# Side-chain swaps in a minibinder against COBF protein

The target was COBF protein, with the sequence: MLNALWSKPESERVGTPLLVMLHGYGSDENSMATRFAAMPPSFTCAAIRGPFDMDQMYGWFLLDYFLNNDFADVVTAANKVFAWLDAEMATFNFSSVSLLGHSQGMGMASTLLRLRPDYFAAVVGLSGFVLDNDLLAALEPLKSKKPFFWARDEADLVINPDAVEFTKEWLAQNTLLNEELYEGMGHPTGAAALIDASSFLTVHLPFKPTS

The starting design was a 94-residue minibinder: SEEAFRKRLKEVKEVHKKLLKEIDKLAAKAELVSDPDLKKESKDLVKLVKKVIPQLFKLFEEGLISVNFLYQLLKNLVERVKSQRAEAEEEIAN

Computed backbone of the complex, before any changes:
Amino acid sequence: MLNALWSKPESERVGTPLLVMLHGYGSDENSMATRFAAMPPSFTCAAIRGPFDMDQMYGWFLLDYFLNNDFADVVTAANKVFAWLDAEMATFNFSSVSLLGHSQGMGMASTLLRLRPDYFAAVVGLSGFVLDNDLLAALEPLKSKKPFFWARDEADLVINPDAVEFTKEWLAQNTLLNEELYEGMGHPTGAAALIDASSFLTVHLPFKPTS
Amino acid sequence: SEEAFRKRLKEVKEVHKKLLKEIDKLAAKAELVSDPDLKKESKDLVKLVKKVIPQLFKLFEEGLISVNFLYQLLKNLVERVKSQRAEAEEEIAN
């Protein structure tokens, strides 16, 4: 079971839309939990911890992925997230599942979408990228395009320009993309992007009967 | 349960055989495609899926992914290969 922080007590989760929030490399679930208040109040937010422990700092896959194109870490992490999602869905019967990922967490969120596109209603990517990955490429094009909000600063120095270029192309071809540029935001992500992400998530809530 | 695992493992073996058959069908159709982009896309997918299959089984055998997850990934690959074959067949028919 993955470690998670929740925006709502257990008694208030049943039948709500779920937002799963995924932190960046060398971070933890607390960095996403600080953003709960900015998310739409109808959502149950779950900030989950990446499975790789790097001395009390966590991640979804090792950074040497870009050198090796080895998908073992990311697929192993995805297996753990889906097992956690299935268990939480069985308990709370969430009306929909959406994703929000920061930095490497966007890499993880987009991977989850690519592996099971029908599981998710919408994805928010903050200052991140989409993985150029052989297994994921073998599954494309996706059966259906999902809404994807991508917030970034053109001057972000943390995300490799080649990764940004791949991400632009992939999102344009495979999602219903809303790309927004925020001058001066940098890598950490600012309030304006979170306000816009919140509006995006609200607009894309699907109508789903609870029964 | 051990019974559910054995059942799913049998289903993995069946979907693996289906995937190999679908790969062979796509490879054969790709040789008949006249559009060079579609032909290249079809041949590239055959190579990619053949590369990925042993890596997925290695992860499963090492206990890094579950039998249920392996099954789902193999099913996804079957559907992807079938979709590419349908596109190739449509071009050949025209």
């Amino acid at each position: 079971m993955l470690n998670a922080l929740w925006s709502k007590p257990e008694s208030e989760r049943v039948g709500t839309p779920l937002l799963v929030m995924l932190h960046g490399y060398g971070s933890d679930e607390n960095s996403m939990a600080t953003r709960f208040a900015a998310m739409p109040p109808s959502f149950t937010c779950a900030a989950i911890r990446g499975p790789f422990d790097m001395d009390q700092m966590y991640g979804w896959f090792l950074l040497d992925y870009f050198l090796n194109n080895d998908f073992a870490d990311v697929v192993t992490a995805a297996n753990k997230v889906f097992a956690w999602l299935d268990a939480e869905m069985a308990t709370f019967n969430f009306s929909s599942v959406s994703l929000l990922g920061h930095s490497q967490g966007m890499g993880m969120a987009s991977t989850l979408l690519r592996l099971r596109p029908d599981y998710f209603a919408a994805v928010v990517g903050l200052s991140g990228f989409v993985l150029d990955n052989d297994l994921l490429a073998a599954l494309e094009p996706l059966k259906s395009k999902k809404p994807f909000f991508w917030a970034r600063d053109e001057a972000d120095l943390v995300i490799n320009p080649d990764a940004v270029e791949f991400t632009k192309e992939w999102l344009a071809q495979n999602t219903l993309l809303n790309e927004e540029l925020y001058e001066g935001m940098g890598h950490p992500t600012g309030a304006a992007a979170l306000i816009d992400a919140s509006s995006f998530l609200t607009v894309h809530l699907p109508f789903k009967p609870t029964s | 349960s051990e019974e559910a695992f054995r059942k799913r493992l049998k289903e993995v073996k069946e979907v693996h055989k289906k995937l190999l058959k679908e790969i062979d069908k796509l490879a054969a159709k790709a040789e008949l495609v006249s559009d060079p982009d579609l032909k290249k896309e079809s041949k590239d997918l055959v190579k990619l899926v053949k590369k990925v299959i042993p890596q997925l089984f290695k992860l499963f055998e090492e206990g890094l992914i579950s039998v249920n997850f392996l099954y789902q990934l193999l099913k996804n690959l079957v559907e992807r290969v079938k979709s590419q074959r349908a596109e190739a067949e449509e071009e050949i028919a025209n």

Every structure and outcome described here was predicted by computation, and none was measured.

## L64N

The L64N mutant ranked about the same as the starting design, which remained the running best. In a binder loop, L64 had only grazed target T76 and N79, whereas asparagine rested against target A72. Elsewhere, binder L45 lost contact with target A138, and binder Q55 and L59 with target F71, which may have offset the gain.

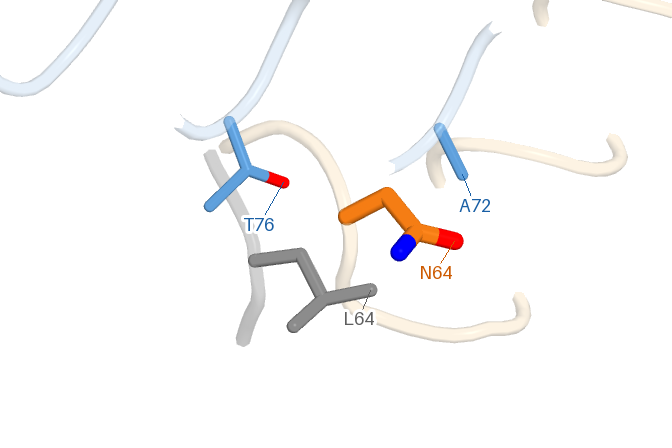
L64N near target A72 and T76, with the old side chain in gray, the new one in orange and target residues in blue. Only one of the repeated predictions is pictured each time, with dashes for its possible hydrogen bonds; the text follows the consensus of the predictions, so the two can differ.

## Q55N+L59K

Q55N+L59K, in binder helix 2, left the ranking essentially unchanged and was not kept. The shorter N55 gave up target F71 and only brushed target D70 and L135. K59 also lost F71, but still lay against target A72 and V75 and formed a salt bridge with D70. Binder K51 lost its salt bridge to target D134, while binder L73 and N76 gained contacts with target L139. Gains and losses appeared to balance.

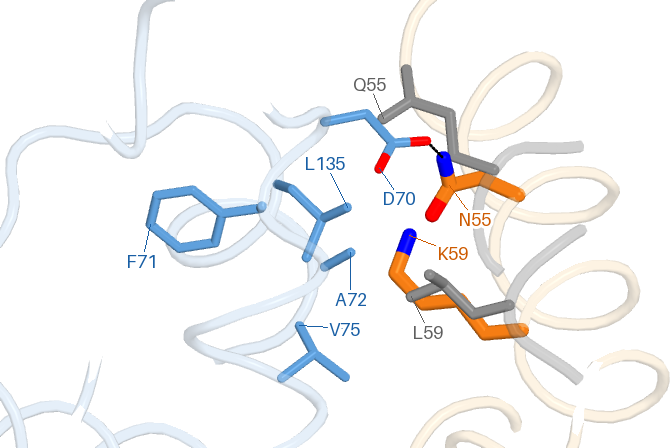
Q55N and L59K with target D70, F71, A72, V75 and L135.

## L45A+F69L

The L45A+F69L mutant ranked worse than the running best and was dropped. Binder L45 had touched target A138, and F69, in helix 3, had covered target V75, A78, N79 and F82. Both swaps removed nonpolar surface, a plausible cost, but the mutant could not be placed reliably on the target and neither swap could be singled out.

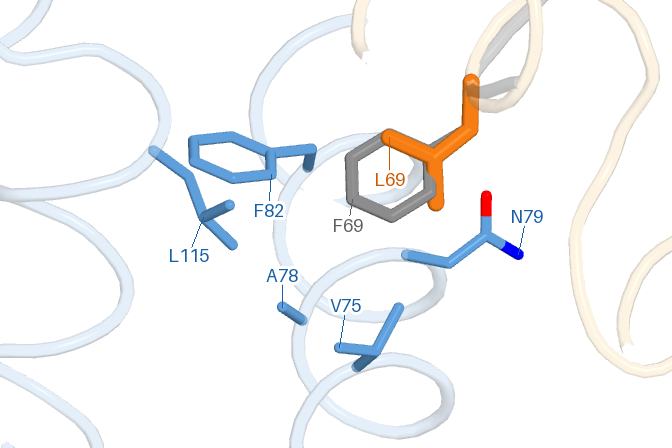
F69L laid onto the earlier design's pose, with target V75, A78, N79, F82 and L115.

## Q55M

With Q55M, the design ranked level with the running best, so glutamine stayed. Methionine lay against target F71 just as glutamine had, suggesting that a more hydrophobic side chain added little at this helix 2 position.

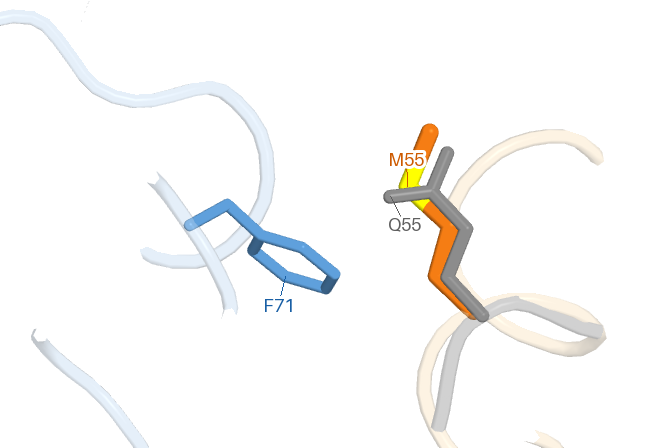
Q55M beside target F71.

## F69V

F69V made no clear difference to the ranking and was not carried forward. The small, branched valine had no stable contact where phenylalanine had spanned target V75, A78, N79 and F82, and the binder shifted. Binder V52 gained target A138, while binder L64 met target A72 and made a backbone hydrogen bond to target N79. Some packing on target F71 and A138 was lost, but the rearrangement may have compensated for the missing ring.

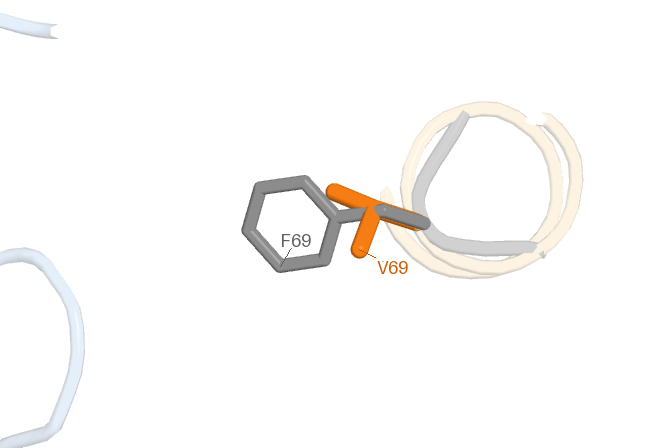
F69V, with the old binder laid onto the new pose.

## L59F+L64H

The L59F+L64H mutant ranked better and became the running best. F59 kept leucine's partners, target F71, A72 and V75, while offering this nonpolar patch a broader, aromatic surface. In the loop, H64 replaced a glancing contact with packing on target A72 and a hydrogen bond to the hydroxyl-bearing target T76. Either swap or both may have outweighed the contacts lost by binder L45, Q55 and I65 with target A138, F71 and N79, respectively.

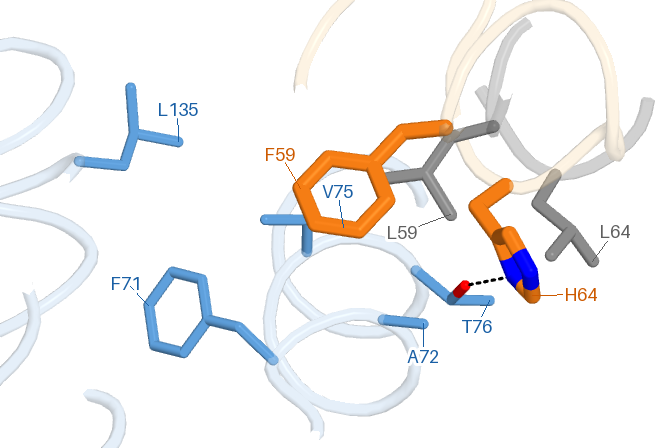
L59F and L64H with target F71, A72, V75, T76 and L135.

## K51Y+F69Y

K51Y+F69Y ranked far worse than the running best and was discarded. Binder K51 had formed a salt bridge with target D134, and binder F69 had rested on target N79 and F82. Tyrosine removed the charge at the first site and added a hydroxyl that might be hard to bury at the second. No dependable pose emerged to support either explanation.

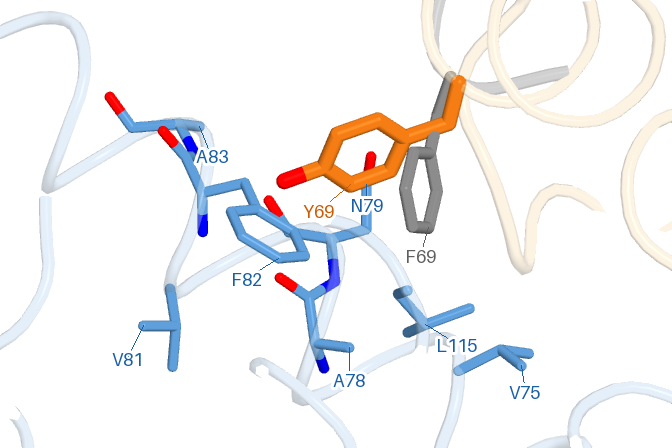
F69Y superimposed on the earlier design's pose, among target residues including V75, A78, N79, F82 and L115.

## S66D

The single swap S66D ranked better and was carried forward. Serine and aspartate at this binder loop position both made only slight contact with target N79. The swap added a negative charge, but the contacts did not explain the improvement.

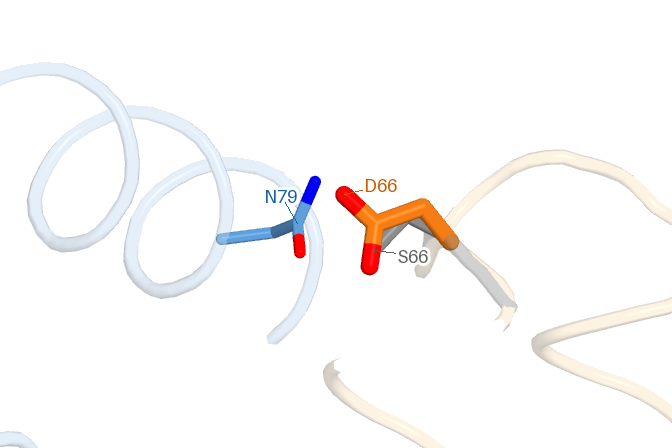
S66D beside target N79.

## H64L+L77Y

Combining H64L with L77Y gave a mutant that ranked far worse, and the running best stood. Its position on the target was uncertain. Leucine could not supply the hydrogen bond from binder H64 to target T76, and tyrosine may have been too bulky where L77, in binder helix 3, had met target A138 and L139. Earlier designs had held a pose with L64, which cast suspicion on L77Y, although that swap was not tested alone.

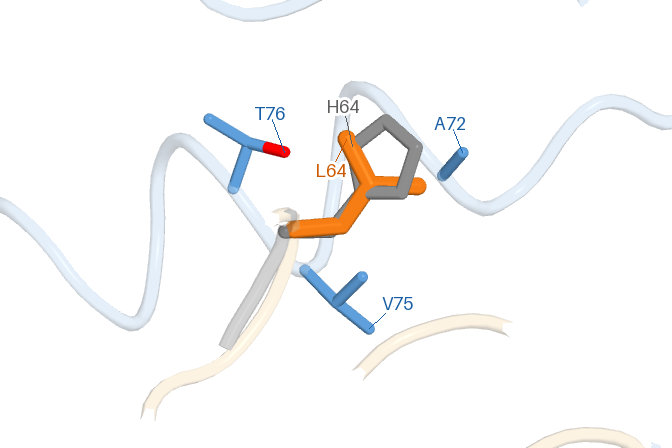
H64L laid onto the earlier design's pose, with target A72, V75 and T76.

## V46I+F69L

The V46I+F69L mutant ranked on a par with the running best, and neither swap was retained. Binder position 46, in helix 2, had no consistent target contact with either side chain. L69 preserved the packing on target N79 and F82, while binder D66 gained a backbone hydrogen bond to N79 and binder L73 reached target L115. Leucine thus seemed an adequate substitute for the ring in this background.

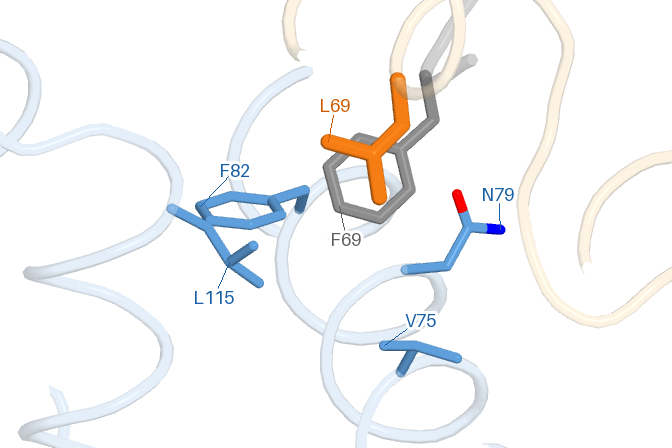
F69L with target V75, N79, F82 and L115.

## D66Y+N76Y

D66Y+N76Y ranked worse and was set aside. Y66 packed against target N79, which aspartate had only skimmed. In binder helix 3, Y76 lay on target L115 and R116 but lacked asparagine's hydrogen bond to the L115 backbone. Losing that bond, or the previously favorable aspartate, may have cost more than the added packing returned.

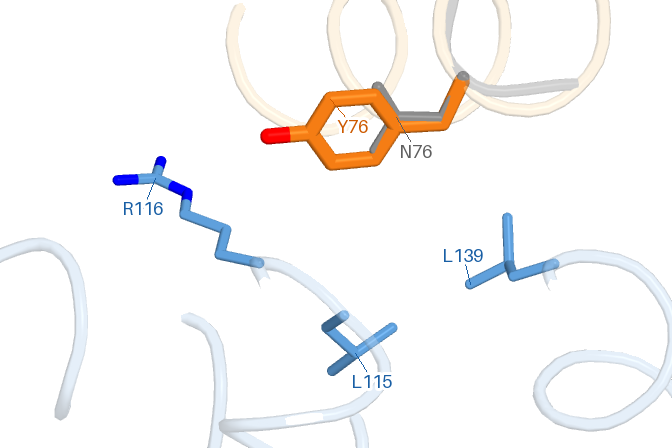
N76Y with target L115, R116 and L139.

## Q72I

The Q72I mutant ranked far better and took over as the running best. Glutamine at this position in binder helix 3 had made no lasting target contact, whereas isoleucine packed against target R116, plausibly along the nonpolar stretch of its side chain. Binder F69 also gained target A78 and L115, and binder D66 made a backbone hydrogen bond to target N79. The swap may therefore have helped seat the neighboring interface as well.

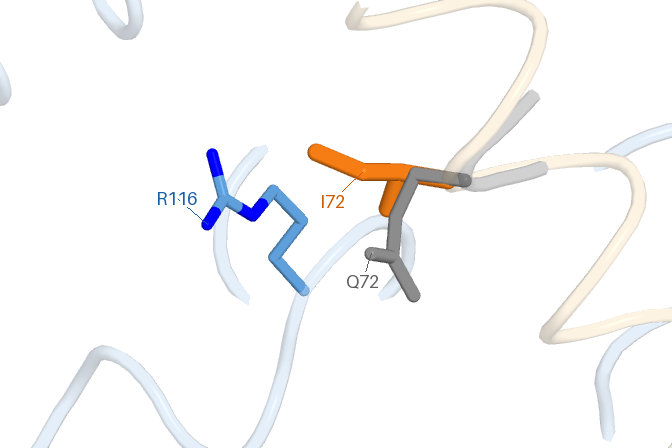
Q72I beside target R116.

## F59Y+L73V

With F59Y+L73V, the design ranked better, and both swaps were kept. Y59 occupied the same patch as phenylalanine, on target F71, A72 and V75. In binder helix 3, L73 had packed on target L115, but the smaller valine only grazed target L115, L135 and L139. Binder L56 also lost target L135. These contacts offered no clear reason for the gain, and neither swap could be credited alone.

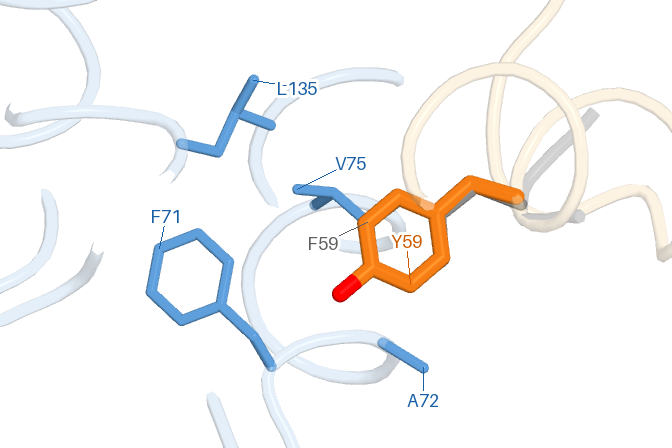
F59Y with target F71, A72, V75 and L135.

## H64Y+F69Q

H64Y+F69Q ranked far worse, leaving the running best in place. Y64 kept target A72 and made a backbone hydrogen bond to target N79, but lost the bond to target T76. Q69 hydrogen-bonded to N79 in place of phenylalanine's packing across target A78, N79, F82 and L115. Binder I65 and D66 also lost their contacts with N79. Despite some gains along helix 2, a polar residue on a largely hydrophobic patch, a disturbed loop, or both could account for the fall.

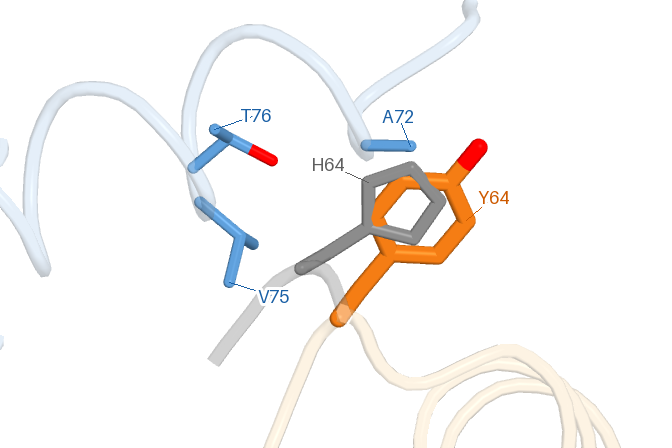
H64Y with target A72, V75 and T76.

## Y59W

The Y59W mutant ranked no better or worse than the running best, so tyrosine was retained. Tryptophan covered target F71, A72 and V75 and extended to target L135. Its longer reach brought no evident benefit, suggesting that a single ring already served this patch.

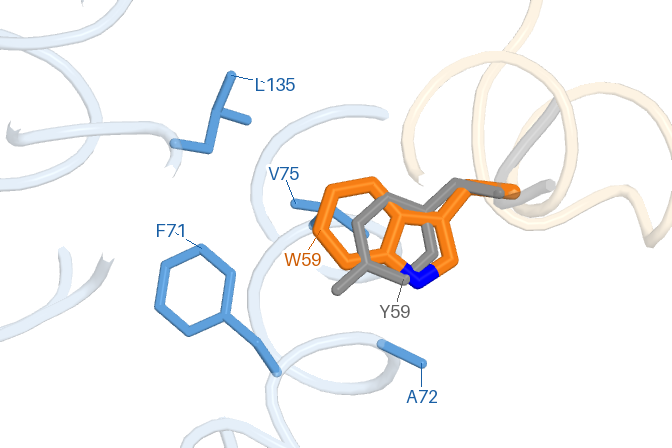
Y59W with target F71, A72, V75 and L135.

## L45V

L45V left the ranking about where it was and was not adopted. Leucine, in binder helix 2, had made only marginal contact with target A138, and the shorter valine made no stable contact. This position apparently contributed little in the running best.

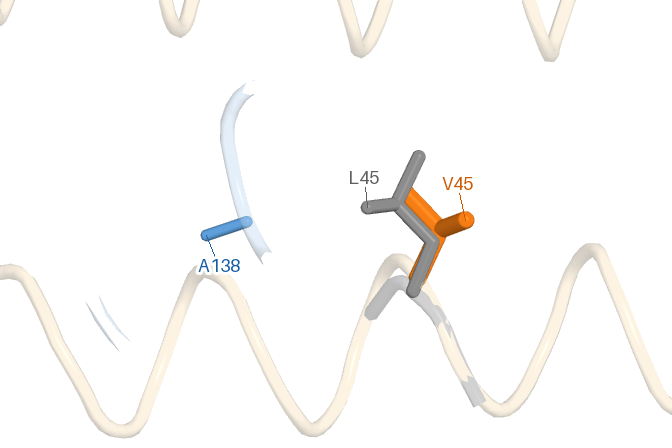
L45V near target A138.

## K51S

The K51S mutant also ranked about the same, and lysine stayed. Serine lost the salt bridge to target D134 and found no replacement. The ion pair thus seemed dispensable, as surface salt bridges often are when water competes for both charges.

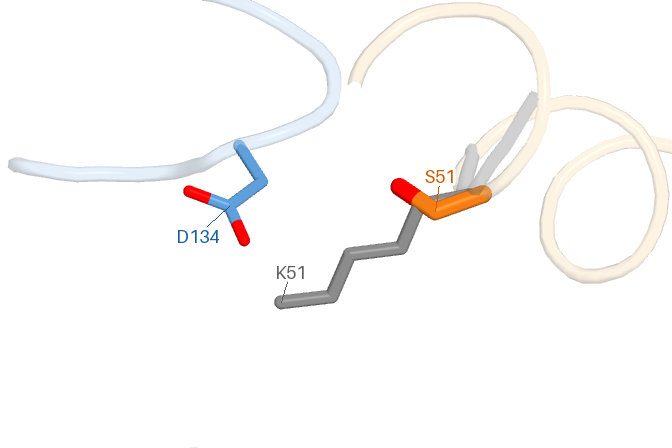
K51S near target D134.

## The final design and what the predictions favored

The overall best design carried L59Y+L64H+S66D+Q72I+L73V. It ranked far better than the starting design, and its interface was predicted with confidence.

Its sequence was: SEEAFRKRLKEVKEVHKKLLKEIDKLAAKAELVSDPDLKKESKDLVKLVKKVIPQLFKYFEEGHIDVNFLYIVLKNLVERVKSQRAEAEEEIAN

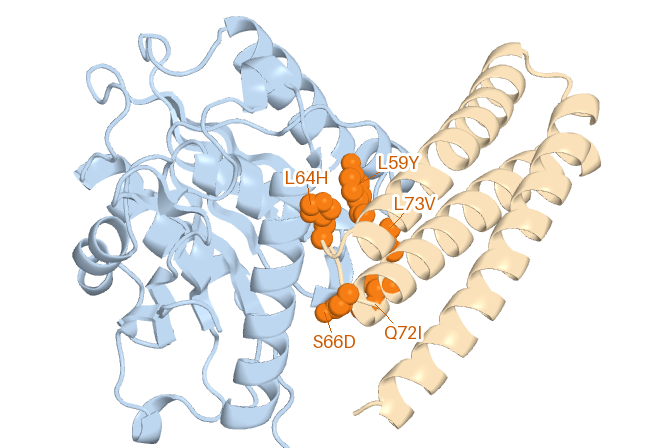
The whole final complex, with the target in pale blue, the binder in pale orange and side chains that differ from the start as orange spheres.

The predictions favored a binder that covered the nonpolar surfaces of the target's helices and added hydrogen bonds alongside them. On binder helix 2, an aromatic residue at 59 suited target F71, A72 and V75, although phenylalanine and tyrosine each arrived with another swap and tryptophan added nothing. The aliphatic binder residues L48 and V52 covered the region around target D134 and A138. Binder positions 45, 51 and 55 each tolerated a single swap with little effect.

In the binder loop, the preferred combination was histidine at 64, hydrogen-bonded to target T76, isoleucine at 65, against target V75 and N79, and aspartate at 66. On helix 3, the clearest single gain came from hydrophobic isoleucine at 72, against target R116. Binder position 69 was well served by a nonpolar side chain, with phenylalanine spanning target A78, N79, F82 and L115, and leucine or valine tolerated in some backgrounds. Binder N76 and R80 hydrogen-bonded to the backbone of target L115 and E140, respectively, binder L77 lay on target A138 and L139, and a small valine sufficed at binder position 73.

The predictions disfavored mutants with tyrosine or glutamine at binder position 69, those with tyrosine at 51, 64, 66, 76 or 77, and the joint shortening of L45 and F69. All of these came as paired swaps, so the warnings applied most firmly to the combinations tested. Overall, the predictions favored well-fitted nonpolar side chains and preserved hydrogen bonds over added bulk alone.